The target was mammalian Centrin 1.

Target sequence: MASNYKKSSLGSAAQRKKMCPKPELTEDQKQEIREAFDLFDTDGTGTIDVKELKVAMRALGFEPKKEEIKKMITDIDKEGTGKISFNDFLAVMTQKMAEKDTKEEILKAFRLFDDDETGKISFKNLKRVAKELGENLTDEELQEMIDEADRDGDGEVNEQEFLRIMKKTSLY

Starting nanobody, numbered sequentially along the chain: EVQLVESGGGLVQAGGSLRLSCAASGSTKFISVRGWYRQAPGKQRVVVASIQIFFIKIYSNSVKGRFTISRDNAKNTVYLQMNSLKPEDTAVYYCWLEDRNGPAYWGQGTQVTVSS

Backbone model:
Amino acid sequence: MASNYKKSSLGSAAQRKKMCPKPELTEDQKQEIREAFDLFDTDGTGTIDVKELKVAMRALGFEPKKEEIKKMITDIDKEGTGKISFNDFLAVMTQKMAEKDTKEEILKAFRLFDDDETGKISFKNLKRVAKELGENLTDEELQEMIDEADRDGDGEVNEQEFLRIMKKTSLY
Amino acid sequence: EVQLVESGGGLVQAGGSLRLSCAASGSTKFISVRGWYRQAPGKQRVVVASIQIFFIKIYSNSVKGRFTISRDNAKNTVYLQMNSLKPEDTAVYYCWLEDRNGPAYWGQGTQVTVSS
């Protein structure tokens, strides 16, 4: 019984923000991750060389940038052993696959908003979708959504702005 | 400060359905992300479903087609309709709210147990 009343008395809310819930993969996705890891665990030790991380990720269809790989290795191999366990690889790939799946869902939604194919979500587009979804929002609330996402100030939301605001407010 | 209260958990047979509710009190903005995560015994917390800004609903692959997230802004409540439940769905389910510039909030959790 961890109630809202007790969490403030424990003073741990800021610490819990670092422990974001992990995404959940399908069994097929977990199997893909296992197969990619096993390709490089040729000795069957349950570990792979950190130098193999980029190639293992490429086997799963990811192309991480140099800085991303450096950060991942630093986060995984804190002791400097030069080795990555399967559990470490699974955790990284679980997050990466969830981010890819989320991006694909977000872009599908963008295209549904942009039904007049201008490349941007207008207030008219947003109001139409809100009505179709049965959302009872005022024009002021709809405008606030546009304003929150609109970085270039043109009154509409392009794909890049849409992706950015979705990632900013994501649970991940 | 925002308080979240989950309800609707319980024991159900496989193939059954449950509807979870999460009532939020306090000052929340419409554009806040709201969602559900779950934690099975001995396992890490996992995201189940969320409602993002612009009405985008995101589901984990393990629940797509079976679970539906929805919200009622007038009642400041978010729901999780869980259909075709499996023993693997057994967990404590937590409601989660994240303001765009503020902290994340979560409730006490509600137990869902799916018997085979």

All structures and binding outcomes were computed rather than measured.

## Design 1

Introducing p.Ser32Leu/p.Phe54Trp/p.Ile56Met into the nanobody was predicted to raise binding. In binder CDR2, the larger Trp54 kept target Phe113, Leu126, Met145, Phe162 and Met166, and exchanged Ala149 for Ile121, Ile146 and Val157. Met56 left target Phe162 and reached Glu105 and Ile106, while Leu32 met target Lys168, where serine had lacked a steady partner.

Fuller occupation of a hydrophobic pocket probably helped, although the pose shifted and no change was isolated. All three were carried forward.

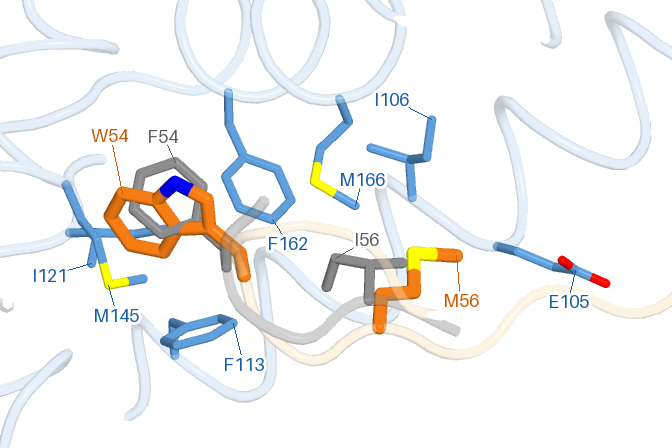
Changes p.Phe54Trp/p.Ile56Met, with old side chains gray and new ones orange, among blue target residues including Ile106, Phe113, Ile121 and Met166. Each close-up shows one of several predicted models, with close polar atoms joined by dashes; the discussion ignores those that don't recur across predictions.

## Design 2

With p.Leu32Glu/p.Trp54Leu/p.Tyr105Ile, modelled association deteriorated sharply relative to design 1. The binder could not be placed reliably. Leucine probably underfilled the pocket that Trp54 had occupied, though replacing Leu32, beside target Lys168, may have contributed. Binder Tyr105 had made no consistent contact.

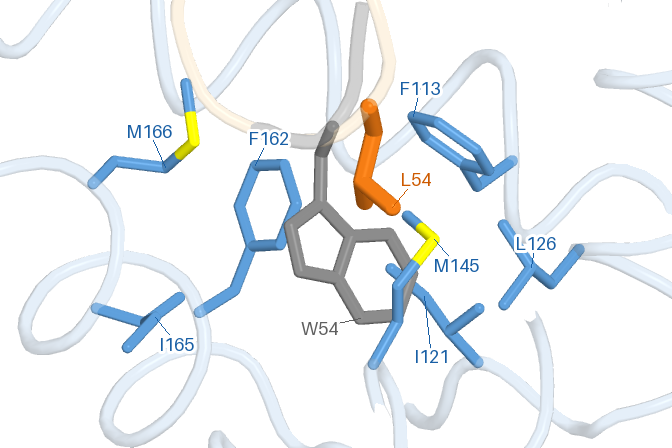
Change p.Trp54Leu, overlaid on the earlier pose, with target Phe113, Ile121, Met145 and Phe162.

## Design 3

The computed verdict on p.Phe55Lys/p.Ile58Phe/p.Arg100His was greatly reduced binding. No dependable pose emerged. In design 1, binder Phe55 had nestled against a largely nonpolar patch including target Phe113, Leu126, Leu133 and Met145, where burying lysine's charge would probably be costly. The variant also removed Arg100, which had formed salt bridges with target Glu144 and Glu148.

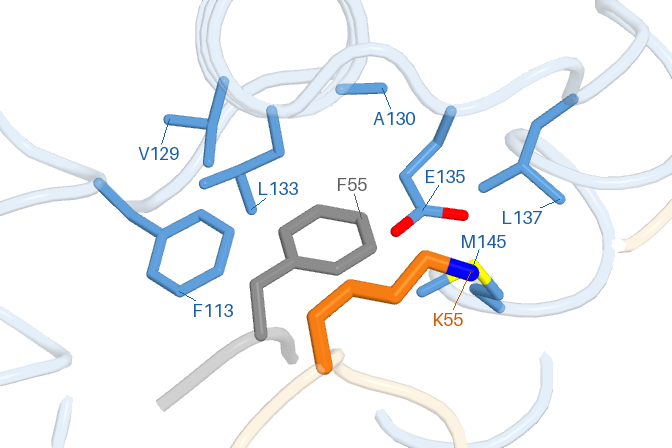
Change p.Phe55Lys with target Phe113, Leu133, Leu137 and Met145.

## Design 4

By the model's reckoning, p.Phe55Asn/p.Ala104Ser/p.Tyr105Asn gave a far weaker binder than the best design so far. Its position on the target was uncertain. Because binder Ala104 and Tyr105 had made little contact, the likeliest cause was replacing the Phe55 ring with a small polar amide.

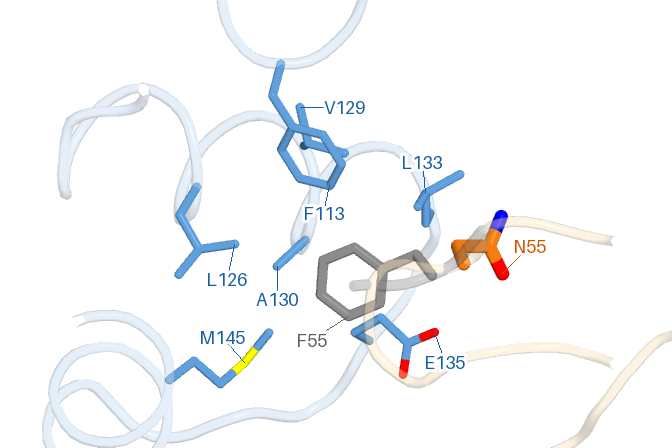
Change p.Phe55Asn with target Phe113, Leu126, Leu133 and Met145.

## Design 5

The p.Phe55Thr variant was predicted to bind worse than design 1. Thr55 retained only target Glu135, apparently being too short to cover the hydrophobic patch. Binder Ile53 and Trp54 gained packing against target Ile165, but framework Arg38 and Asn61 lost polar links. This lone change isolated the predicted value of Phe55.

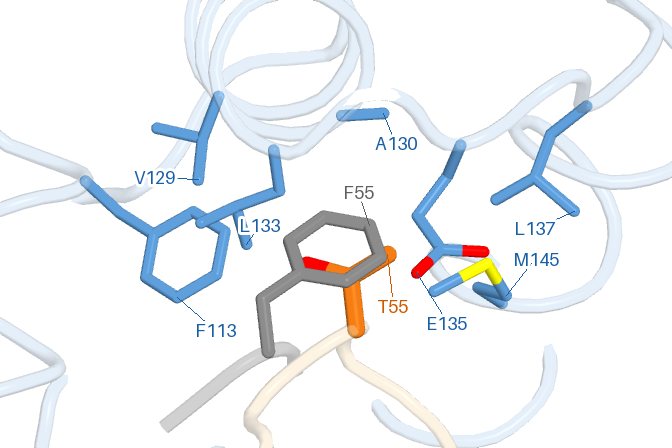
Change p.Phe55Thr with target Phe113, Leu133, Glu135 and Met145.

## Design 6

The p.Val33Asn/p.Met56Ile/p.Arg100Ser variant was dropped for weaker predicted binding. In a shifted pose, Asn33 only grazed target Thr169, against which valine had rested, and Ile56 held only target Met166. The short, neutral Ser100 lost the salt bridges to target Glu144 and Glu148. Any of these losses could have contributed.

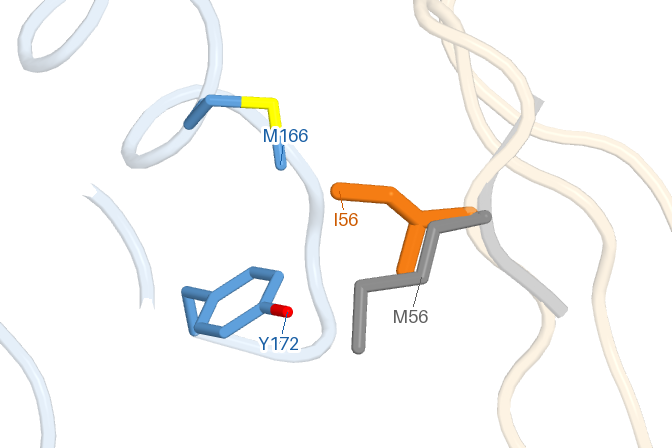
Change p.Met56Ile, with the old binder overlaid on the new pose, beside target Met166 and Tyr172.

## Design 7

Introducing p.Met56Asn/p.Glu98His/p.Pro103His lowered predicted binding relative to design 1. Asn56 kept target Ala109 but lost Glu105, Ile106 and Met166, and His98 lacked the hydrogen bonds that glutamate had made to target Ser170. New framework contacts with target Lys22 apparently did not offset the lost packing and hydrogen bonding.

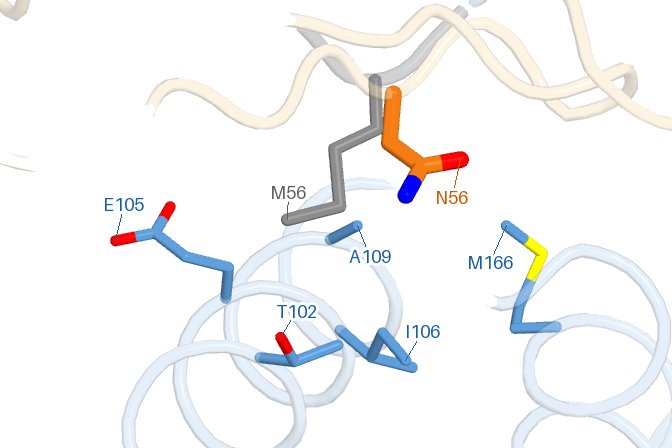
Change p.Met56Asn with target Glu105, Ile106, Ala109 and Met166.

## Design 8

With p.Phe30Arg/p.Trp54Ser/p.Pro103Tyr, computed association fell far below that of design 1. The complex could not be modelled with confidence. Small, polar Ser54 would probably leave the tryptophan's pocket largely empty. Removing binder Phe30, which had lain against target Glu144, Met145 and Glu148, may have compounded this.

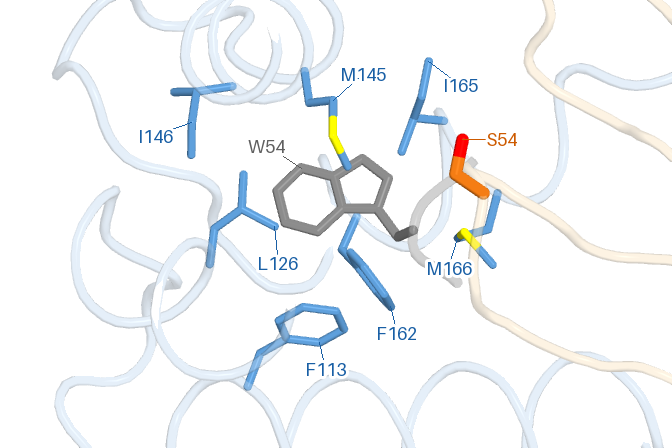
Change p.Trp54Ser, overlaid on the earlier pose, with target Phe113, Leu126, Met145 and Phe162.

## Design 9

The verdict on p.Phe55Arg/p.Met56Ala/p.Ala104Asn was much lower predicted binding, so design 1 stood. The new contacts could not be established. Arginine brought a charge to a position facing mostly nonpolar residues, and alanine presumably lacked methionine's reach toward target Ile106 and Met166.

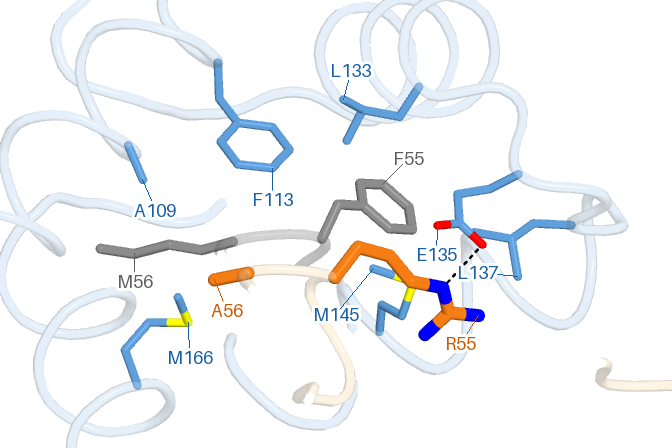
Changes p.Phe55Arg/p.Met56Ala with target Ala109, Phe113, Leu133 and Met166.

## Design 10

By the model's reckoning, the p.Ile58Glu variant was a stronger binder than the best design so far. Ile58 had only brushed the target, whereas Glu58 lay against Ser170 and Leu171 in its C-terminal tail, hydrogen-bonding to the serine and to the leucine's backbone. A carboxylate accepts such bonds readily, which probably explained the gain.

The pose also shifted: binder Phe55 reached target Val129, while binder Arg38 lost its salt bridge to target Glu24. The change was carried forward.

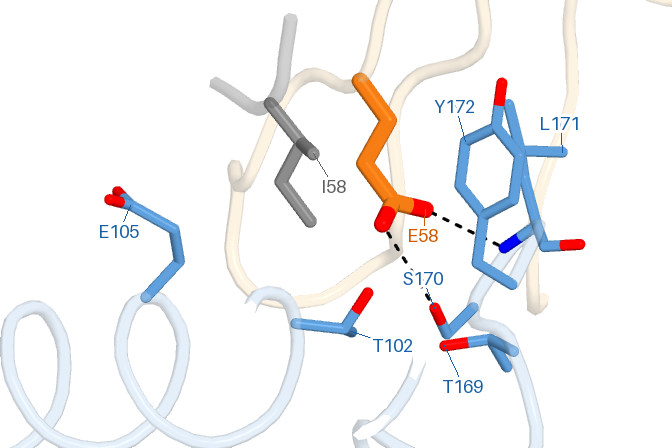
Change p.Ile58Glu with target Thr169, Ser170, Leu171 and Tyr172.

## Design 11

The p.Leu32Met/p.Gln52Asn/p.Pro103Arg variant was predicted to bind better than design 10. Flexible Met32 kept target Thr169 and added Glu148 and Ile165. The shorter Asn52 gave up hydrogen bonds to the target backbone but still bonded to Thr169, and Arg103 rested on target Lys6, where proline had met Lys7. Broader packing at position 32 was a plausible but untested explanation. All three changes were retained.

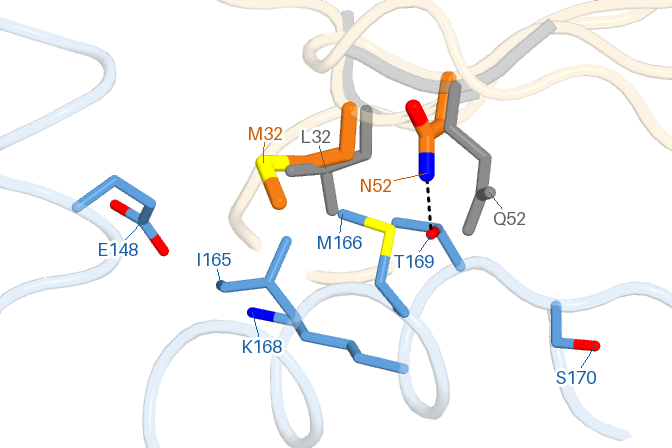
Changes p.Leu32Met/p.Gln52Asn with target Glu148, Ile165, Met166 and Thr169.

## Design 12

The p.Ser50Asn/p.Phe55Leu/p.Arg103Tyr variant was discarded, with computed binding below that of design 11. Leu55 touched only target Glu135, suggesting that hydrophobicity without the ring's size and shape was insufficient. Asn50 gained a hydrogen bond to the backbone of target Thr169, but binder Arg71 lost its salt bridge to target Glu135. Position 103 moved from target Lys6 to Leu10.

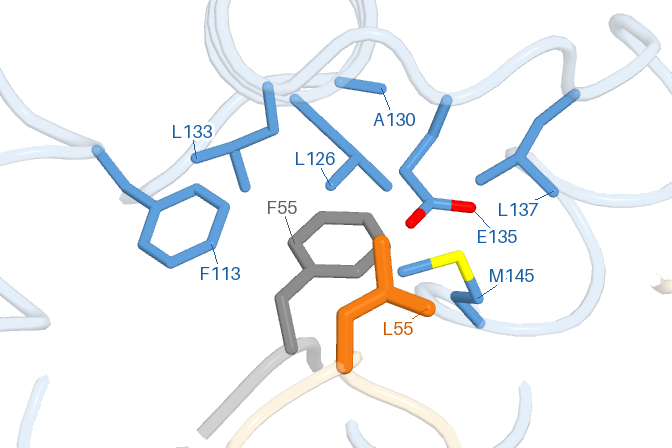
Change p.Phe55Leu with target Phe113, Leu126, Leu133 and Glu135.

## Design 13

Introducing p.Phe55Arg/p.Trp96Tyr/p.Glu98Phe into design 11 was predicted to lower binding. The binder shifted, and Arg55 met only target Glu135. The smaller Tyr96 scarcely reached target Arg16 and Leu171, both partners of the tryptophan. Phe98 lay against target Arg16 but could not reproduce glutamate's salt bridge, so each change plausibly carried a cost.

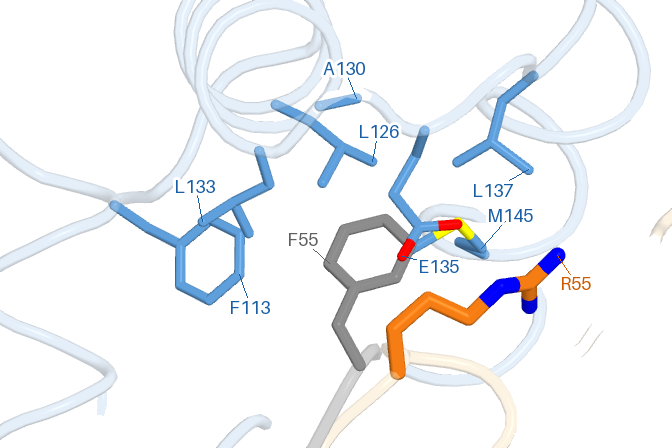
Change p.Phe55Arg with target Phe113, Leu133, Glu135 and Leu137.

## Design 14

With p.Phe55Tyr/p.Arg103Val/p.Tyr105Phe, modelled association weakened relative to design 11. Tyr55 kept only target Glu135 and Leu137, perhaps because its hydroxyl was poorly accommodated deeper in the nonpolar patch. Binder positions 103 and 105 also both lost target Lys6, so tyrosine could not be blamed alone.

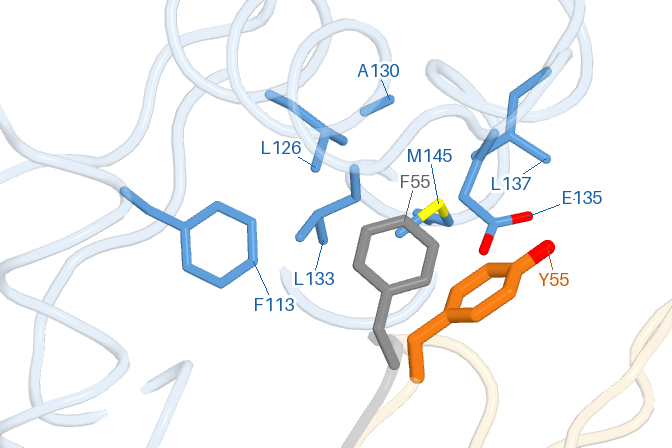
Change p.Phe55Tyr with target Phe113, Leu126, Glu135 and Leu137.

## Design 15

The computed verdict on p.Val33Gly/p.Glu98Met/p.Gly102Lys was reduced binding compared with design 11. Without a side chain, Gly33 nearly lost target Thr169. Met98 reached that threonine but forfeited the salt bridge to target Arg16. Lys102 lay against target Lys168, a possibly unfavorable pairing of like charges.

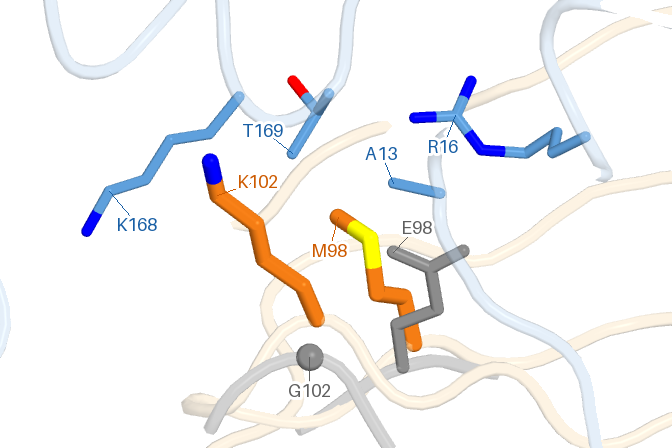
Changes p.Glu98Met/p.Gly102Lys with target Arg16, Lys168 and Thr169.

## Overall result

Design 11 was the best overall, carrying p.Ser32Met/p.Gln52Asn/p.Phe54Trp/p.Ile56Met/p.Ile58Glu/p.Pro103Arg. It was predicted to bind far better than the starting nanobody, and its interface was modelled with moderate confidence.

Final sequence: EVQLVESGGGLVQAGGSLRLSCAASGSTKFIMVRGWYRQAPGKQRVVVASINIWFMKEYSNSVKGRFTISRDNAKNTVYLQMNSLKPEDTAVYYCWLEDRNGRAYWGQGTQVTVSS

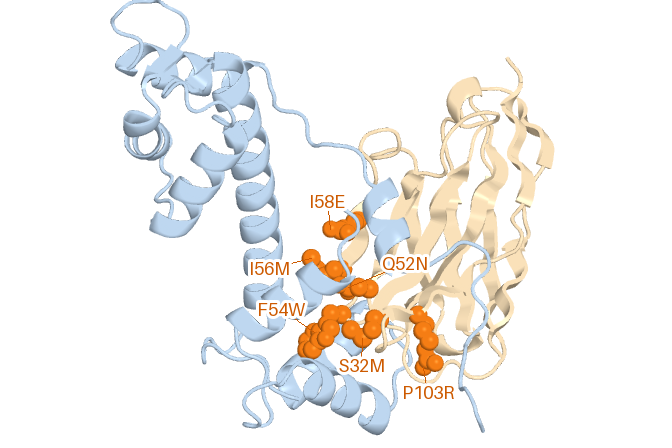
The final complex, with the target pale blue, the binder pale orange and side chains differing from the start as orange spheres.

## What the predictions favored

The predictions favored a bulky, hydrophobic CDR2 core: Trp54 in the pocket lined by target Phe113, Ile121, Val157 and Phe162; Phe55 against target Leu126, Leu133 and Met145; and Met56 beside target Ala109 and Met166. Around it, they favored hydrogen bonds from binder Glu58 to the target's tail, and complementary charges, with Glu98 facing target Arg16 and Arg100 facing target Glu144 and Glu148. Binder Phe30, Met32, Val33 and Trp96 supplied further nonpolar packing. Only positions 55 and 58 were changed alone, so the other preferences were less certain.

The clearest thing to avoid was replacing Phe55: every variant that did so had weaker predicted binding, even with leucine or tyrosine. The predictions also disfavored designs that shrank binder positions 54 or 56, removed Val33, or gave up the CDR3 salt bridges.